Point mutations in a nanobody against a GCN5 family acetyltransferase

The target is a GCN5 family acetyltransferase from Pseudomonadota.

Target sequence: MPKIIELSTERLRLRQWRASDTEAFALMSSDPRVMEYLLGPMDAVASFAMQERLTQLISDRGWGFWAMELKETQQFIGFTGLHTPIPELPFSPCIEIGWRLAFDHWGKGYASEAAKAALDFGFNTLQLNEIVSFTALPNLRSQAVMQKLGMQRDAQTFMHPKVAEGHLLQEHCLYRLSKPLNAK

Starting nanobody, numbered sequentially along the chain: QVQLAESGGGLVQAGGSLRLSCAASGRTSDIKVMGWFRQAPGKERDFVAGINVGTGYQYYADSVKGRFTITRDNYKNTLYLQMDSLKPEDTAVYYCKGILYIDIDGGDNDVWGQGTLVTVSS

Predicted starting complex, target first:
Amino acid sequence: MPKIIELSTERLRLRQWRASDTEAFALMSSDPRVMEYLLGPMDAVASFAMQERLTQLISDRGWGFWAMELKETQQFIGFTGLHTPIPELPFSPCIEIGWRLAFDHWGKGYASEAAKAALDFGFNTLQLNEIVSFTALPNLRSQAVMQKLGMQRDAQTFMHPKVAEGHLLQEHCLYRLSKPLNAK
Amino acid sequence: QVQLAESGGGLVQAGGSLRLSCAASGRTSDIKVMGWFRQAPGKERDFVAGINVGTGYQYYADSVKGRFTITRDNYKNTLYLQMDSLKPEDTAVYYCKGILYIDIDGGDNDVWGQGTLVTVSS
Repeated sequence: MPKIIELSTERLRLRQWRASDTEAFALMSSDPRVMEYLLGPMDAVASFAMQERLTQLISDRGWGFWAMELKETQQFIGFTGLHTPIPELPFSPCIEIGWRLAFDHWGKGYASEAAKAALDFGFNTLQLNEIVSFTALPNLRSQAVMQKLGMQRDAQTFMHPKVAEGHLLQEHCLYRLSKPLNAK
Repeated sequence: QVQLAESGGGLVQAGGSLRLSCAASGRTSDIKVMGWFRQAPGKERDFVAGINVGTGYQYYADSVKGRFTITRDNYKNTLYLQMDSLKPEDTAVYYCKGILYIDIDGGDNDVWGQGTLVTVSS
């Protein structure tokens, strides 16, 4: 079994998921504010299934979308990390970075802080040459995080293959970050 | 090509018990998580209980903890909900749900049964 890798930042631990995360993740995933640009809220069975999948991916590879925990309170606040997205995306294969936080923890820089640690891991430990991120065009909040991370917006948008044709969230923007020449 | 069929609903007095079944057919090896939901008339569909098919981990809504038990018989590909100490507020159509694959980039492959009615008389 590969060794599970956990990351640490000033305020956050990026760790393997626990059974105790289930209720908080279900509550976060049912919140329409959190899910506004993600095809709407998830029911509890769907959120449970996603948690189990994310848990298994970390167990299988040693890394993935980690549970985010505040060090001060030991509270689960969301997830951040790296993922291999579906092969149907026009720029696949690739490694994406993503994040999702419970609403009460927005506006505190947690997504950027955790995402920076995940980028450093991807470039320095996994030796990736490029990491991408993508979101629906109206999701300006996530785009702002991508910009703060130094990612550059691709000239082309794409239509997400899992979103129904004509849906207002179908068109996505793509951001890319190449491995820095002076990476650590 | 997974189909779910619920059974075992009916009329029961408050304090009574019922056992619901959800028979899965087709490519049942593709099912990763299963669960029960319920919907009273004019209300939103509410989560009741879920189970991970591989690990057996169970999760319950607060309103049913200690009264309801979710189990699965892997040989029969059947999900059960044992409902004890039933209350009139448990009256609803109960739906079985299966999750075949979770796409973290969006969408999931789920399947729903047609539902079975449970009526709890006061």

All structures and binding outcomes described here are computed by a model; none has been measured.

The first candidate carries K97N + Y101I, which likely disfavors complex formation relative to the starting nanobody, the first baseline. That baseline is kept. Both residues lie in CDR3. In the baseline, Lys97 forms a salt bridge with the target's Asp43 and packs against its Val45, whereas Tyr101 has no lasting contact. The model places neither Asn97 nor Ile101 with confidence. Asn is uncharged and cannot replace the salt bridge, which may explain the loss, although the pair does not separate the two mutations.

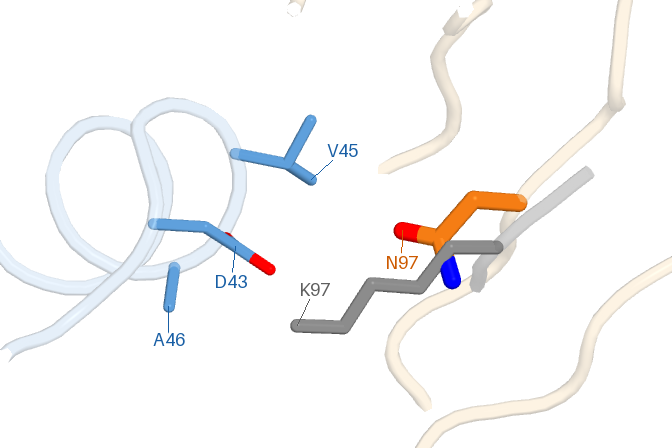
Close-up of K97N with target residues Asp43, Val45 and Ala46; the old side chain is gray, the new one orange and the target's residues blue. These views use one predicted model apiece and draw its polar contacts as dashes; some don't hold up in repeat predictions, and the text doesn't count them.

Shown next is the binder carrying G50R + Y59N, which is predicted to underperform the baseline, so the baseline is unchanged. Both positions are in CDR2. Gly50 only grazes the target's Phe48, while Tyr59 packs against Thr22. Neither replacement settles into a reliable position in the model. Arg is large and charged where Gly has no side chain at all, and this may be hard to accommodate beside Phe48; the share of Y59N remains unknown.

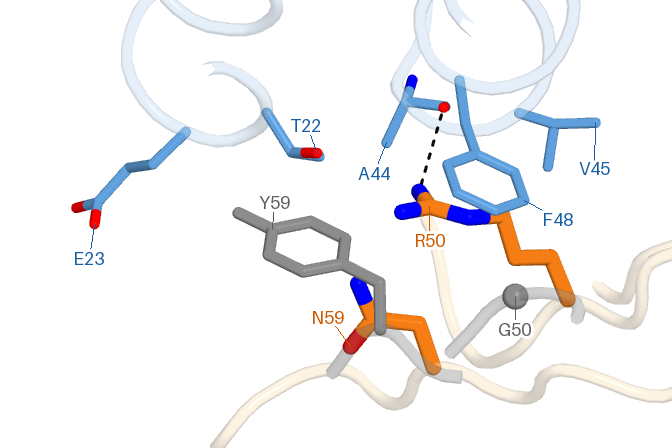
Close-up of G50R and Y59N with target residues Thr22, Glu23, Ala44, Val45 and Phe48.

For I99L + I102V, the predicted outcome is a loss of affinity, and the baseline stands. In CDR3, Ile99 rests on the target's Val45 and Ala49, and Ile102 on Ala49 and Met50. Leu99 and Val102 are both positioned too uncertainly to assign contacts. Since both mutations preserve hydrophobic character, the contacts do not explain the result.

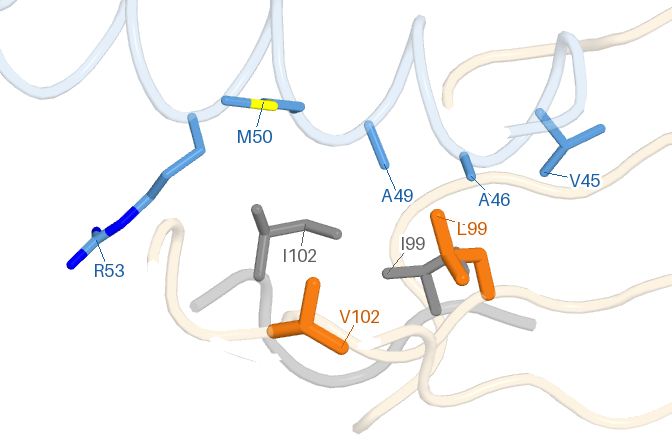
Close-up of I99L and I102V with target residues Val45, Ala46, Ala49, Met50 and Arg53.

A quick pass on V33I: it seems to hurt binding, according to the model, and the baseline is retained. Val33, in CDR1, packs against the target's Phe48 and Ala49. The position of Ile33 is not predicted reliably. Ile is slightly larger than Val, so one possible reason is that the space facing these two residues has little room to spare.

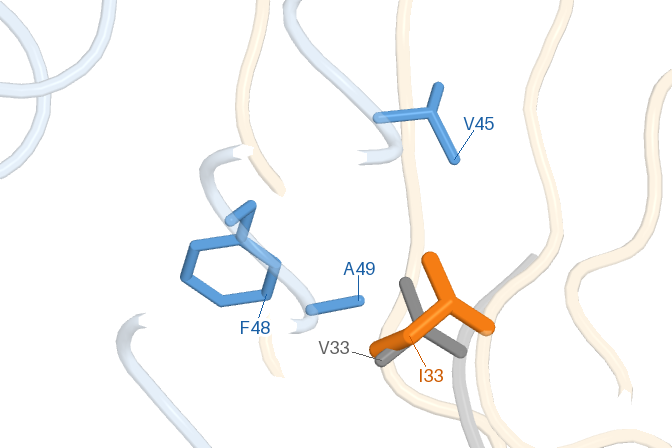
Close-up of V33I with target residues Val45, Phe48 and Ala49.

The model suggests that I99T + I104L leaves affinity for the target lower than before, and the baseline does not move. Both mutations are in CDR3. Ile99 packs against the target's Val45 and Ala49; Ile104 reaches Met50, Leu54, Phe65 and His83. No dependable placement emerges for Thr99 or Leu104. Thr is more polar than Ile and probably suits Val45 and Ala49 less well, but the loss cannot be divided between the two positions.

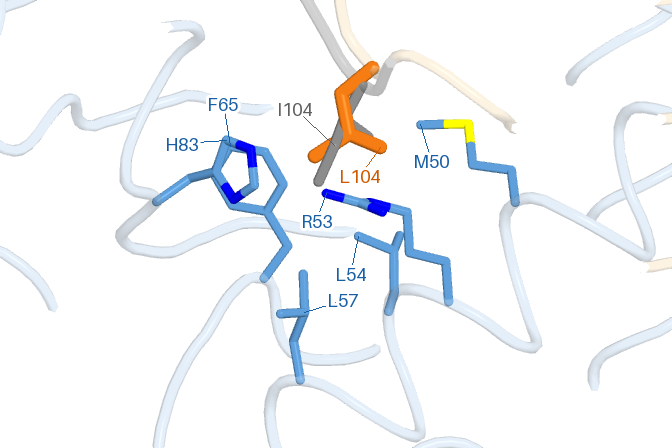
Close-up of I104L with target residues Met50, Arg53, Leu54, Leu57, Phe65 and His83.

As I read the prediction, V33T + Y59R is a loss for binding, and the baseline remains in place. Val33 of CDR1 lies against the target's Phe48 and Ala49, and Tyr59 of CDR2 against Thr22. The model is unsure where either new side chain goes. Thr33 brings a hydroxyl group to a hydrophobic contact, a plausible cost, yet Y59R could equally be responsible.

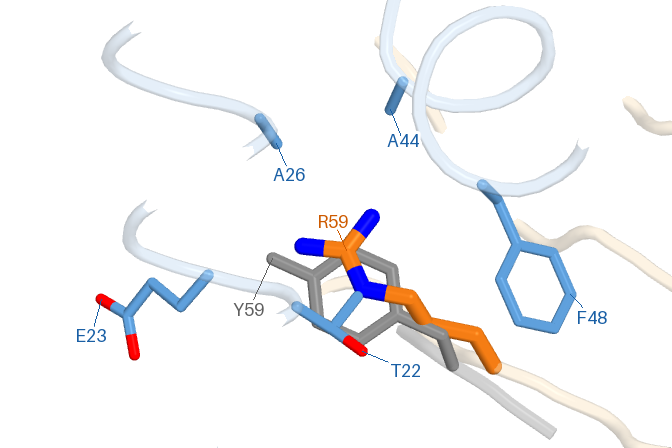
Close-up of Y59R with target residues Thr22, Glu23, Ala26, Ala44 and Phe48.

I51F likely leaves complex formation about as it was, and the mutation is not carried forward. Ile51, in CDR2, has only a marginal contact with the target's Phe48, and Phe51 has the same. A side chain that contributes so little contact can probably be exchanged at little cost.

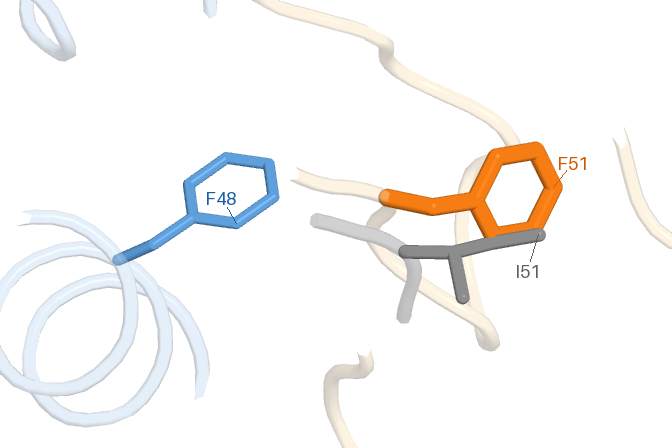
Close-up of I51F with target residue Phe48.

Shown here is the binder carrying D105F + G107S, which is predicted to outperform the baseline by a large margin and becomes the new baseline. Both residues are in CDR3. Asp105 packs against the target's Pro85 and hydrogen-bonds through its side chain to the backbone of Ile86, but it also sits near Glu96, which has the same charge. Phe105 instead packs against Leu38, Leu39, His160, Val163 and His172. Gly107 touches Leu39 lightly, and Ser107 has no steady contact. The new aromatic packing is the likelier source of the gain, though G107S is not tested alone.

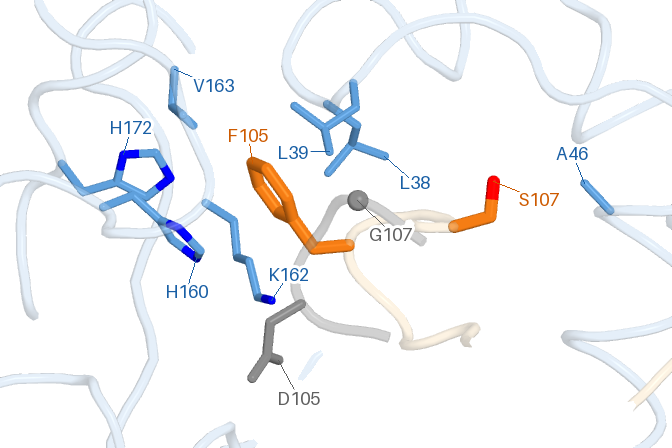
Close-up of D105F and G107S with target residues Leu38, Leu39, Ala46, His160, Lys162, Val163 and His172.

For I104T, the predicted outcome is essentially no change in affinity, and the baseline is kept. In this baseline, Ile104 of CDR3 packs against the target's Leu54, Phe65 and His83, and its backbone hydrogen-bonds to Arg100. Thr104 keeps the Phe65 contact and the backbone bond but loses the other two. The retained contacts may be enough to hold affinity steady.

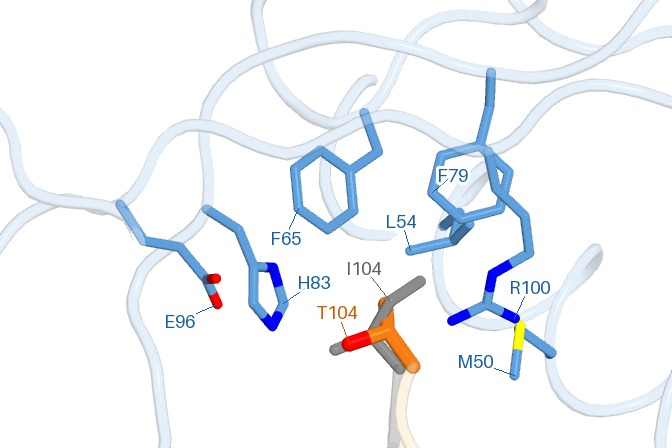
Close-up of I104T with target residues Met50, Leu54, Phe65, Phe79, His83, Glu96 and Arg100.

A quick pass on K97M: it seems to hurt binding badly in the model, and the baseline is unchanged. Lys97 again pairs with the target's Asp43 and packs against Val45, while Met97 has no trustworthy position. Met is also a long side chain but carries no charge. With no second mutation present, the large predicted loss points to the positive charge as the feature that matters.

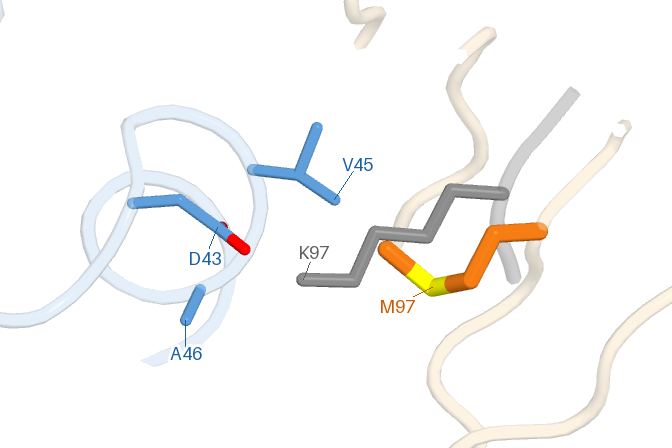
Close-up of K97M with target residues Asp43, Val45 and Ala46.

The model suggests that D108N leaves affinity for the target about where it was, and the baseline stands. Asp108, in CDR3, forms a salt bridge with the target's Lys162; Asn108, lacking the charge, makes no steady contact. Elsewhere, the binder's Ile102 gains packing on Met42. The salt bridge may therefore be worth little here, or the new contact may offset its loss.

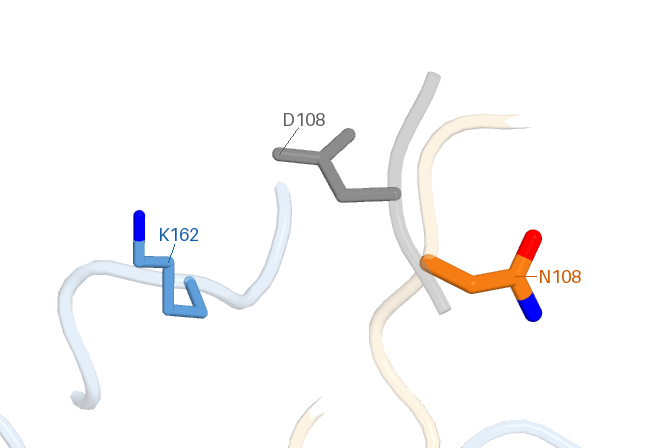
Close-up of D108N with target residue Lys162.

As I read the prediction, Y59L + K97Y is a large loss for binding, and the baseline is retained. Tyr59 of CDR2 packs against the target's Thr22 and Phe48, and Lys97 of CDR3 keeps its salt bridge with Asp43 and its packing on Val45. Neither Leu59 nor Tyr97 is placed convincingly. Tyr97 cannot supply the positive charge, which agrees with the K97M result, but any added cost from Y59L is hidden.

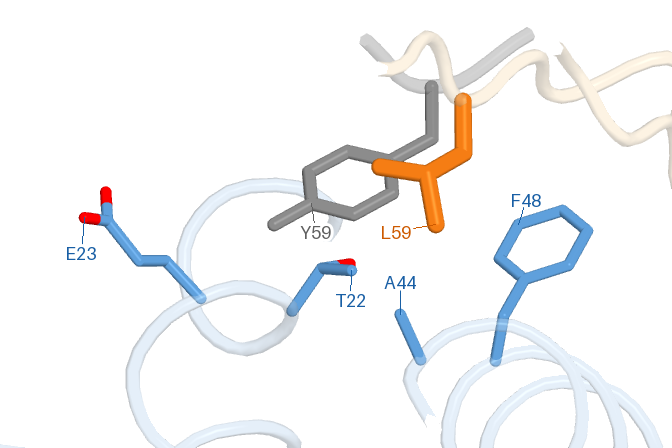
Close-up of Y59L with target residues Thr22, Glu23, Ala44 and Phe48.

D103L likely disfavors complex formation, and the baseline does not move. Asp103, in CDR3, has only slight contact with the target's Met50, His83 and Ile86. Leu103 packs against Lys162 instead. A hydrophobic side chain is a poor partner for a charged lysine, which may be why the additional packing brings no predicted benefit.

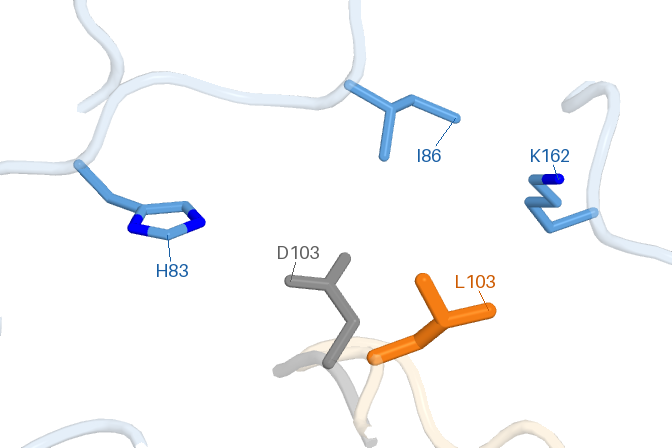
Close-up of D103L with target residues His83, Ile86 and Lys162.

Shown next is the binder carrying I99P + F105D, which is predicted to fall far below the baseline, so the baseline remains in place. Ile99 packs against the target's Val45, Ala46 and Ala49, and Phe105 against Leu38, Leu39, His160, Val163 and His172. The model gives no reliable position for either replacement. Restoring Asp at 105 removes the aromatic packing, a likely part of the loss, but I99P prevents a clean test.

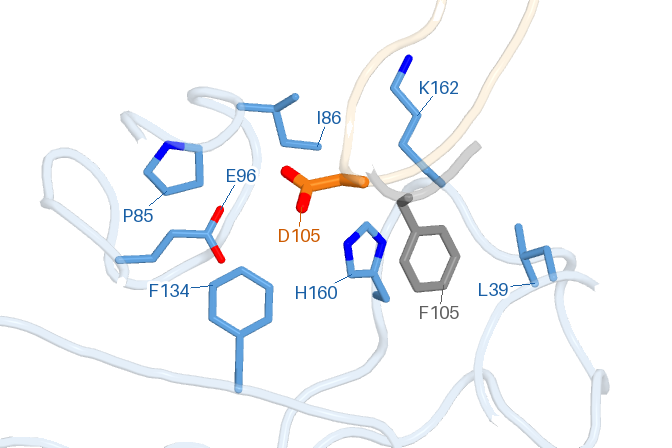
Close-up of F105D with target residues Leu39, Pro85, Ile86, Glu96, Phe134, His160 and Lys162.

For G54R, the predicted outcome is a large gain of affinity, and this candidate becomes the new baseline. Gly54, in CDR2, has no steady contact, whereas Arg54 forms a salt bridge with the target's Glu52. Nearby, Tyr59 shifts its packing from Phe48 to Glu23 and Ala26, and the binder's Lys65 forms a salt bridge with Glu23. Phe105 loses its contact with His160. The added positive charge facing acidic residues probably drives the gain.

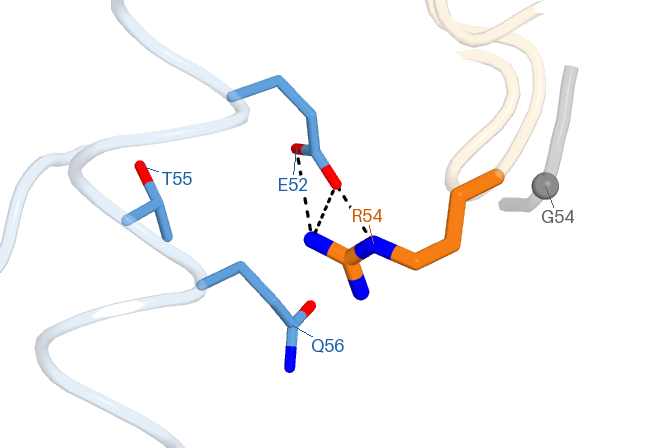
Close-up of G54R with target residues Glu52, Thr55 and Gln56.

A quick pass on Y57R: it seems to help binding in the model, and it is carried forward as the new baseline. Tyr57, in CDR2, packs against the target's Ala19, Thr22 and Phe48, and its side chain hydrogen-bonds to the backbone of Ala19. Arg57 keeps the packing on Ala19 and Phe48, hydrogen-bonds to Thr22, and forms a salt bridge with Glu52. Arg54 gives up its own salt bridge with Glu52, and Lys65 loses Glu23. Tyr59 returns to Phe48 but leaves Ala26, while Asn52 gains packing on Glu52. Charge pairing by Arg57 plausibly outweighs what is lost.

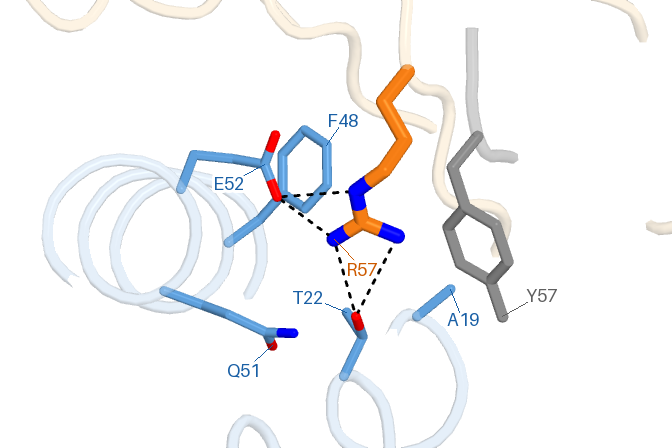
Close-up of Y57R with target residues Ala19, Thr22, Phe48, Gln51 and Glu52.

The model suggests that I51L + Y59F leaves affinity for the target about where it was, and the baseline is kept. Leu51 grazes the target's Phe48 just as Ile51 does. Tyr59 packs against Thr22 and Phe48; Phe59 does the same and adds Glu23 and Ala26. Phe retains the aromatic ring, so the hydroxyl group of Tyr59 is probably of minor importance.

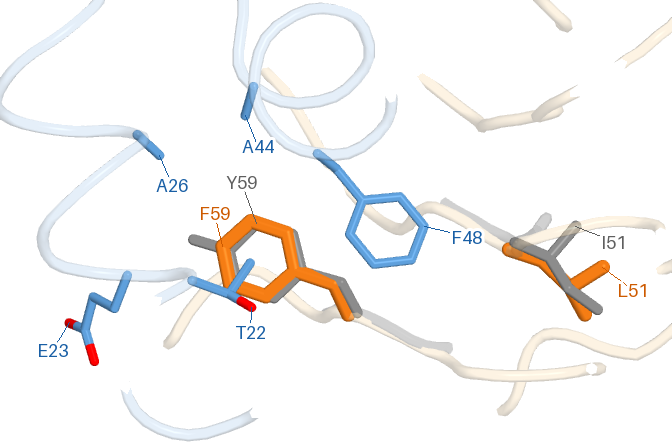
Close-up of Y59F and I51L with target residues Thr22, Glu23, Ala26, Ala44 and Phe48.

The overall best design is therefore the one carrying D105F, G107S, G54R and Y57R, and it is predicted to bind far better than the starting nanobody.

Final design: QVQLAESGGGLVQAGGSLRLSCAASGRTSDIKVMGWFRQAPGKERDFVAGINVRTGRQYYADSVKGRFTITRDNYKNTLYLQMDSLKPEDTAVYYCKGILYIDIFGSDNDVWGQGTLVTVSS

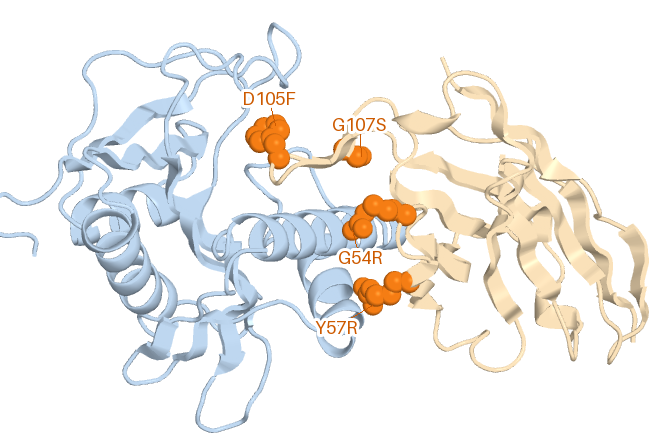
The whole final complex, with the target in pale blue, the binder in pale orange and the side chains that differ from the start as orange spheres.

The predictions favor a binder that meets this target with two kinds of chemistry. The first is positive charge opposite acidic residues. Position 97 needs Lys to pair with Asp43: Met alone is costly, and Asn and Tyr both appear in losing pairs. Arg at 54 and 57 suits the area around Glu52, each mutation helping on its own; in the final model Arg57 holds the salt bridge and Arg54 hydrogen-bonds to Gln56.

The second is well-fitted hydrophobic and aromatic packing. Position 105 favors Phe against Leu38, His160, Val163 and His172, and Asp is best avoided there, although both comparisons include a second mutation. Val33 should stay, since even Ile is unfavorable. Ile99 and Ile102 are also best kept against the surface around Val45, Ala49 and Met50, with the caution that they were changed only in pairs. Position 59 appears to want an aromatic ring: Phe is tolerated, whereas Asn, Arg and Leu occur only in losing pairs.

Positions 51 and 108 look tolerant, as does 104 toward Thr, where the backbone bond to Arg100 persists. Leu at 103 is best avoided, and Arg at 50 is doubtful. Overall, the predictions favor placing charge only where an opposite charge awaits it, and keeping the packed hydrophobic positions close to their present size and character.